The target is the ribbon-helix-helix protein CopG domain-containing protein from Enterobacterales.

Target sequence: MIAVSLPDDLLAKLDDVVAKTGKKRSYLIRESLSIYLESIEHMNTDKKVELKTSKPFYETLIEEFKESTELVTDARKSPFTMFSDNGKLYVLNAKGNTRALDESSVNKFFDAFKATGSASPISYHDITFNSSYLLAALKNLMEREAL

Starting minibinder: SEEREKKRKYYKKKIDKQAEKIRKMKSEIVSYLEIFLNGEGMSKKDREKLLEKILKMVEELHKERVKFEDLMEDAD

Here is the predicted structure of the unmutated complex.
């Protein structure tokens, strides 16, 4: 948690927006900062994301998600489950559809992530339509320090 | 299949358009944030108006990000 010291009048305006929109104060501040940091490509200046081994990212996901794991997408907060089975990686989405994730696309996604550091699914939409799931998985692995 | 290919092309166009919309909105928000952070000569009232505009734009951006995820989920 970051303690933020804001002028009283700015805090009053922020609280008015909270009351009118139903959005929490911390959400509004975090979203604003996230947009700013993302736009200047200020991702992982303190953390360089690299695999702990030379394994491809696809294999890493297979190993780390052998147990079915529930994750949540960032924008929609849509629950999904990631799991591996017989050497293949799957997502079970909130609609009940099971999607096999293509090995080449997953590895290309990670290569692009290493090059840009973008936490935005938009940065990867030409590589895969599964970028929201892959970013949620990547965040989970970073929180677990499994990368 | 030919039907799956038509679906992918349809959603690809919608996703590309939505991605560009979001990129433009982010760029606008960044511009206003830079002015806000560097606006030492700005009046208190003008700073308050700028912050309200930024927060409203952030809320609208969230709606567009949700729409983007919907499009990607529907495409696959």
């Amino acid at each position: 948690m970051i303690a933020v010291s804001l002028p009283d009048d700015l805090l009053a305006k922020l609280d008015d927006v909270v009351a009118k929109t139903g959005k929490k104060r911390s959400y509004l501040i975090r979203e604003s900062l996230s947009i700013y940091l993302e736009s200047i490509e200020h991702m992982n200046t303190d953390k360089k994301v690299e695999l702990k081994t030379s394994k491809p990212f696809y294999e890493t996901l297979i190993e780390e998600f052998k147990e079915s794991t529930e994750l949540v997408t960032d924008a929609r907060k849509s629950p999904f489950t990631m799991f591996s089975d017989n050497g293949k990686l799957y997502v079970l989405n909130a609609k009940g559809n099971t999607r096999a994730l293509d090995e080449s696309s997953v590895n290309k996604f990670f290569d692009a992530f290493k090059a840009t550091g973008s936490a935005s699914p938009i940065s990867y939409h030409d590589i895969t339509f599964n970028s929201s799931y892959l970013l949620a998985a990547l965040k989970n692995l970073m929180e677990r320090e499994a990368l | 299949s030919e039907e799956r290919e038509k679906k992918r092309k349809y959603y690809k166009k919608k996703i590309d358009k939505q991605a560009e919309k979001i990129r433009k909105m982010k760029s606008e928000i960044v511009s206003y944030l830079e002015i806000f952070l560097n606006g030492e000569g700005m009046s208190k009232k003008d700073r308050e108006k700028l912050l309200e505009k930024i927060l409203k734009m952030v809320e609208e951006l969230h709606k567009e990000r949700v729409k983007f995820e919907d499009l990607m989920e529907d495409a696959d």

Every structure and outcome here comes from computational prediction, with nothing measured at the bench.

## Variant 1

My budget only covers binder mutations that improve binding. Does Ile29→Tyr with Glu69→Leu qualify?

Prediction: It doesn't; modelled binding goes down. In the starting design, our baseline, Ile29 on helix 1 rests against target Ile35, while Glu69 on helix 2 hydrogen-bonds to target Thr73 and the backbone of Ala75 and Arg76. Leucine's side chain cannot make those bonds, a plausible cost, but the variant has no reliable pose to inspect.

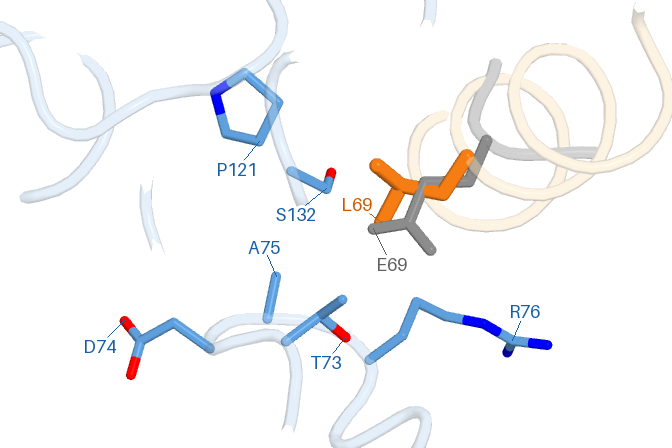
Glu69→Leu near target Thr73, Ala75 and Arg76, with the old side chain gray, the new one orange and target residues blue. Throughout, dashed lines are the polar contacts of just the one model drawn; the text counts only contacts that most of the models share.

## Variant 2

With Glu59→Ile and Met72→Val, does the binder become less sticky?

Prediction: Yes, it is expected to be far less sticky. On helix 2, Glu59 only grazes the target, while Met72 lies against target Phe129. Valine is shorter and less suited to helices, which may matter, though the new contacts are too uncertain to say.

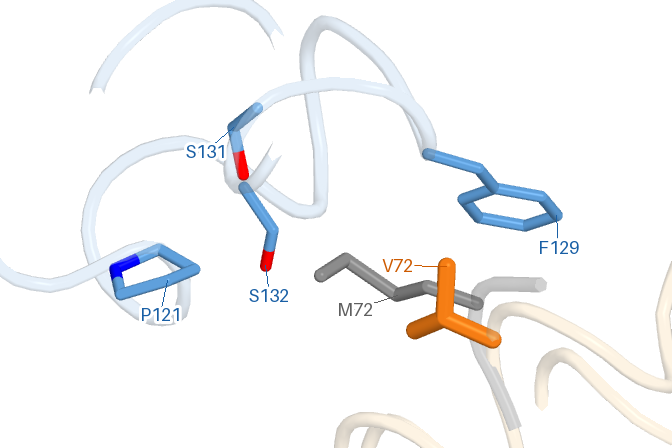
Met72→Val near target Phe129, Ser131 and Ser132.

## Variant 3

Would dropping Ile15→Gln plus Glu34→Met from the panel mean missing a better binder?

Prediction: No, drop it; computed binding declines steeply. Along helix 1, Ile15 meets target His125 and Phe129, and Glu34 meets target Tyr36. Polar glutamine may suit those rings less than isoleucine does, but the variant cannot be placed confidently, and either mutation could be responsible.

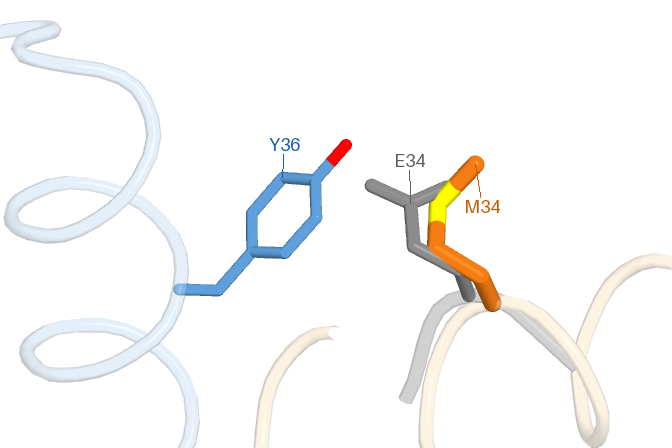
Glu34→Met beside target Tyr36, with the variant laid onto the baseline's pose.

## Variant 4

Do Leu37→Ile and Glu69→Trp make a weaker or stronger partner?

Prediction: Weaker, according to the model. Leu37 on helix 1 originally touches target Tyr36, and no dependable pose emerges for the variant. Bulky tryptophan probably cannot reproduce Glu69's hydrogen bonds to the target around Thr73.

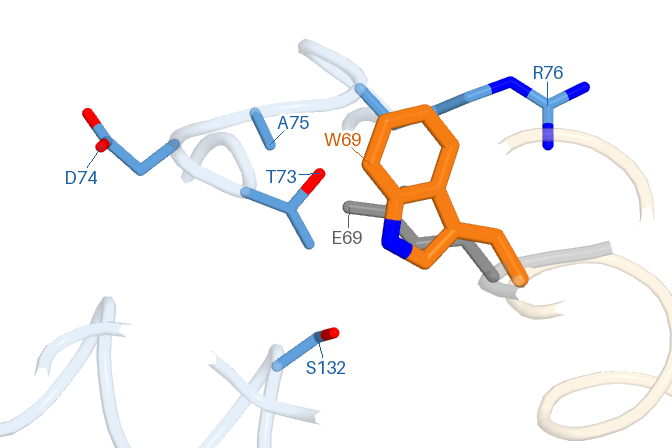
Glu69→Trp near target Thr73, Arg76 and Ser132.

## Variant 5

I'm worried Val66→Pro with Ala75→Asp might wreck binding. Should I be?

Prediction: Yes, binding is predicted to worsen greatly. Binder Val66 contacts target Arg76, and binder Ala75, in the tail, contacts target Phe129. The new arrangement is uncertain, but proline could distort helix 2, and aspartate would put charge beside a hydrophobic ring.

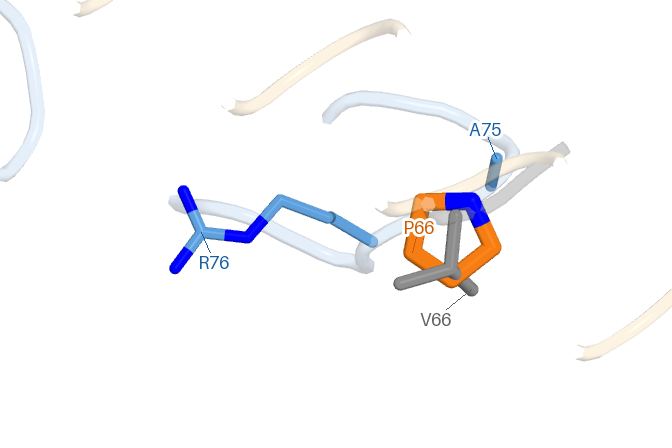
Val66→Pro beside target Ala75 and Arg76.

## Variant 6

Does Val66→His with Glu73→Trp earn a place in an improvements-only budget?

Prediction: It doesn't; modelled binding is about flat. On helix 2, His66 keeps the contact with target Arg76. Trp73 trades a salt bridge to that arginine for packing against target residues including Val91, Asn93 and Tyr133. Gains and losses may cancel, and the starting design remains the baseline.

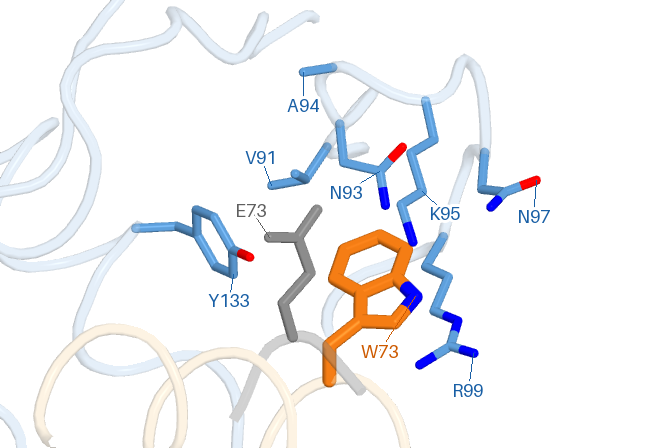
Glu73→Trp among target Val91, Asn93, Arg99 and Tyr133.

## Variant 7

Is the binder less sticky with Arg65→Tyr and Met72→Gln?

Prediction: No, it is computed to be far stickier, and becomes the baseline. Both sites are on helix 2. Tyr65 gives up salt bridges to target Glu31 and Asp74 for a hydrogen bond to Ser120 and packing against Pro121.

Gln72 retains methionine's contact with target Phe129 and adds hydrogen bonds to the target's Ser131, Ser132 and nearby backbone, while its own backbone bonds to target Arg99. An amide both donates and accepts hydrogen bonds, which seems to suit this polar site, though neither mutation is tested alone.

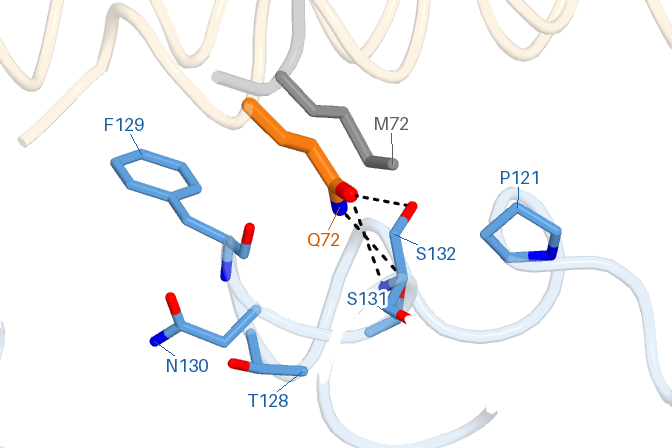
Met72→Gln near target Phe129, Ser131 and Ser132.

## Variant 8

I'm tempted to skip Leu51→Phe plus Val58→Thr. Would I miss a better binder?

Prediction: No, expected binding is about the same, so the baseline stays. Neither helix 2 residue has a steady target contact beforehand. As the pose shifts, Phe51 reaches target Ile29 and Leu33, and Thr58 brushes target Tyr36. The added hydrophobic contact brings no evident net benefit.

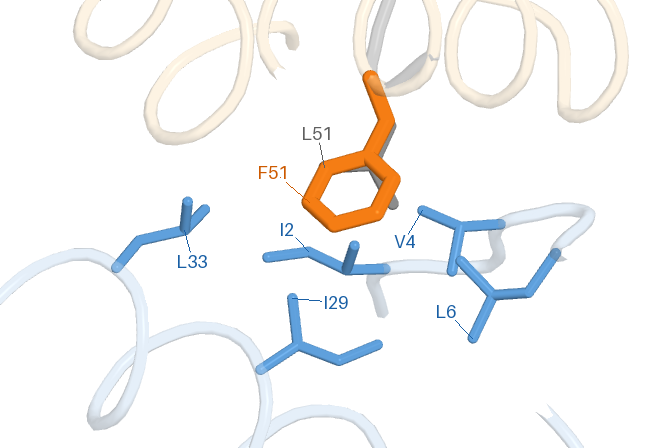
Leu51→Phe near target Ile29 and Leu33.

## Variant 9

Is the variant carrying Asp16→Gly and Ala75→Tyr a weaker or stronger partner?

Prediction: Stronger in the model, and both mutations carry forward. On helix 1, Gly16 loses a hydrogen bond to target His125 but removes a negative charge near target Asp126. In the tail, Tyr75 keeps the contact with target Phe129 and bonds through its backbone to target Arg99. Reduced repulsion, a larger packing surface or both could help.

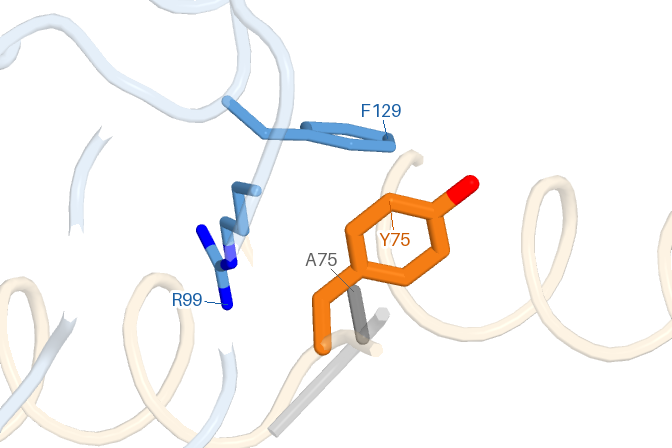
Ala75→Tyr beside target Arg99 and Phe129.

## Variant 10

Should I worry that Leu55→His with Glu69→Arg will spoil binding?

Prediction: Yes, binding is expected to get much worse. On helix 2, Leu55 sits against target Leu28, and Glu69 bonds to target Thr73 and the adjoining backbone. No trustworthy pose results, but histidine is more polar than leucine, and arginine cannot accept hydrogen bonds as glutamate does, so both contacts may suffer.

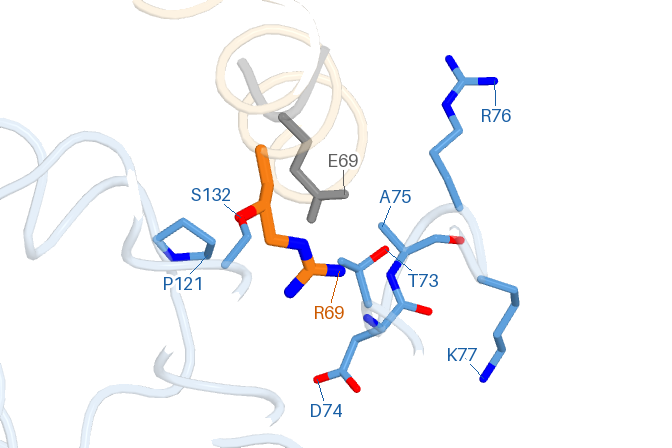
Glu69→Arg near target Thr73, Asp74, Ala75 and Arg76.

## Variant 11

If I can only afford improvements, does Leu37→Met with Asp74→Asn qualify?

Prediction: It doesn't; computed binding drops. Binder position 37 has no steady target contact before or after. At the end of helix 2, Asn74 turns a salt bridge with target Lys95 into a hydrogen bond, suggesting that the negative charge is useful.

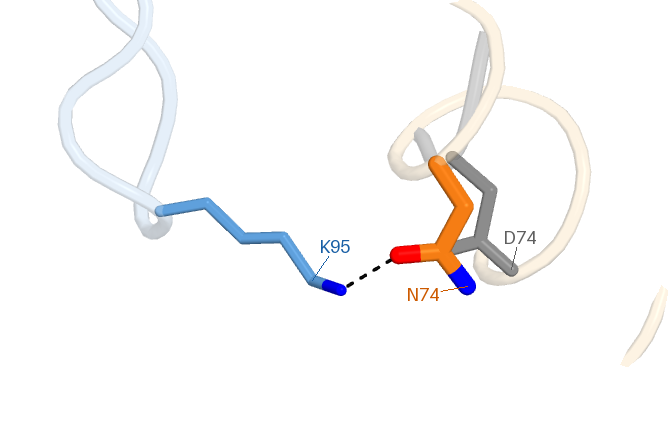
Asp74→Asn beside target Lys95.

## Variant 12

Do Tyr65→Phe and Asp76→Ser leave the binder less sticky?

Prediction: Yes, less sticky as modelled. Phe65 still lies against target Pro121 and Ile122 but lacks the hydroxyl that bonds to Ser120. At the binder's tip, Ser76 touches target Asn97 without aspartate's hydrogen bond. Either loss could explain the decline.

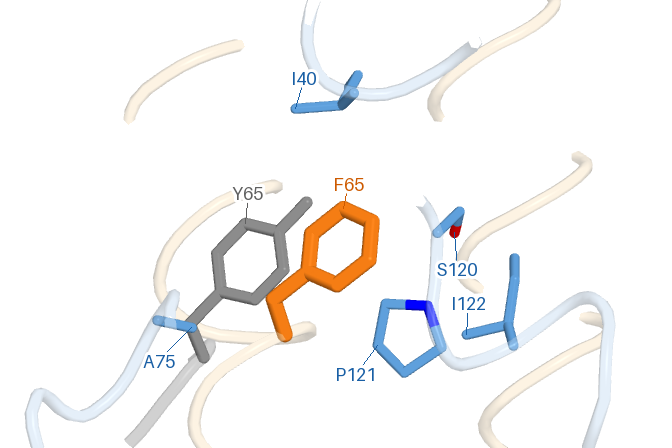
Tyr65→Phe near target Ser120, Pro121 and Ile122.

## Variant 13

Would leaving out Arg23→Leu plus Tyr65→Arg cost me a better binder?

Prediction: No, predicted binding is about the same, and the baseline holds. On helix 1, Leu23 replaces a hydrogen bond to the backbone of target Ile122 with packing. The pose shifts, and Arg65 leaves target Ser120 for a hydrogen bond to Tyr36 and a salt bridge to target Asp74. Tyrosine thus looks replaceable, at least alongside Leu23.

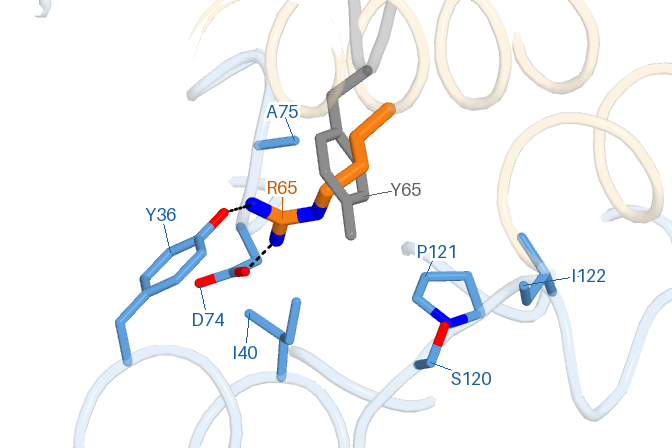
Tyr65→Arg among target Tyr36, Asp74 and Ser120.

## Variant 14

With Ala19→Asn and Leu37→Arg, is the binder a weaker or stronger partner?

Prediction: Far weaker, the model suggests. On helix 1, Asn19 keeps alanine's contact with target Ile122 but loses His125, while Arg37 gains a hydrogen bond to target Tyr36. Binder Tyr65 also loses its packing against target Pro121 and Ile122. Perhaps asparagine crowds a snug site, though arginine could also be responsible.

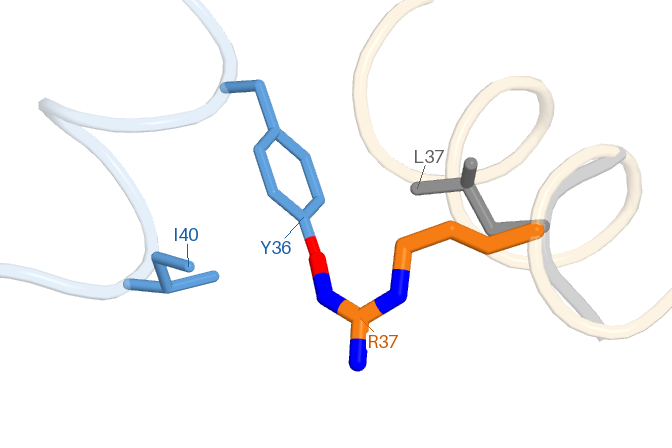
Leu37→Arg near target Tyr36 and Ile40, with the old binder laid onto the new pose.

## Variant 15

Is there reason to worry about Val66→Ala with Asp76→Pro?

Prediction: Yes, binding is predicted to worsen. On helix 2, Ala66 hardly reaches target Ala75 and Arg76, where valine rests. In the tail, Pro76 loses the hydrogen bond to target Asn97. The pose also moves, so the cost may extend beyond these sites.

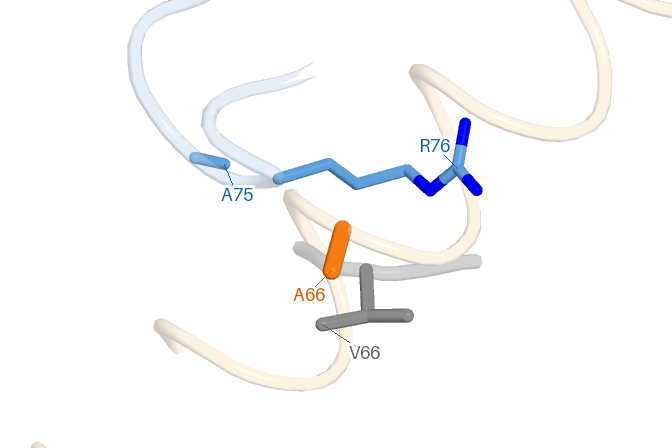
Val66→Ala beside target Ala75 and Arg76.

## Variant 16

Does Arg8→His with Leu33→Ile qualify for a budget reserved for better binders?

Prediction: It qualifies; modelled binding goes up, and both mutations stay. On helix 1, His8 preserves the contact with target Phe129, while Ile33 keeps target Tyr36 and adds Ser32. Binder Tyr11 now also meets Phe129. A closer fit may explain the gain, but neither mutation can be credited alone.

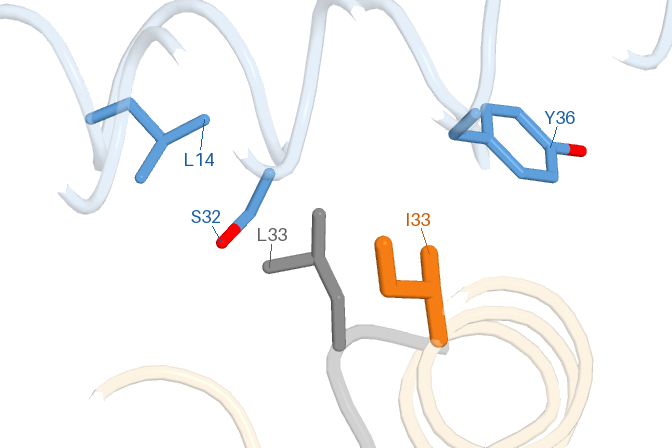
Leu33→Ile near target Leu14, Ser32 and Tyr36.

## What this target wants

The best design carries Arg8→His, Asp16→Gly, Leu33→Ile, Arg65→Tyr, Met72→Gln and Ala75→Tyr, and is predicted to bind far better than the start.

Final sequence: SEEREKKHKYYKKKIGKQAEKIRKMKSEIVSYIEIFLNGEGMSKKDREKLLEKILKMVEELHKEYVKFEDLQEDYD

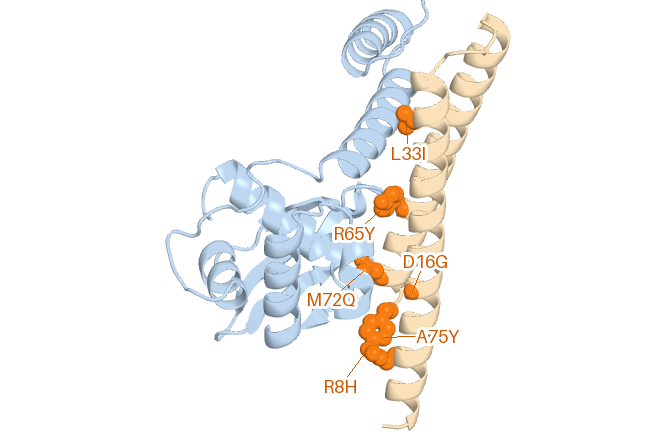
The final complex, with the target pale blue, the binder pale orange and side chains that differ from the start as orange spheres.

On helix 1, the predictions favor mostly nonpolar or aromatic packing: His8, Tyr11 and Ile15 against target Phe129, small Ala19 against target Ile122 and His125, and Ile29, Val30 and Ile33 around target Ile35 and Tyr36.

On helix 2 and the tail, they favor well-placed polar groups: Glu69 for target Thr73 and the adjoining backbone, Gln72 for target Ser131 and Ser132, and aspartates at binder positions 74 and 76 for target Lys95 and Asn97. Binder position 65 seems to prefer a side chain that both packs and hydrogen-bonds, while Val66 and Tyr75 supply further packing.

The predictions argue against replacing binder Glu69, putting proline within helix 2, making positions 15 or 19 polar, or placing acids beside target Asp126 or Phe129. Because every mutation comes with a partner, each of these single-position lessons remains an inference.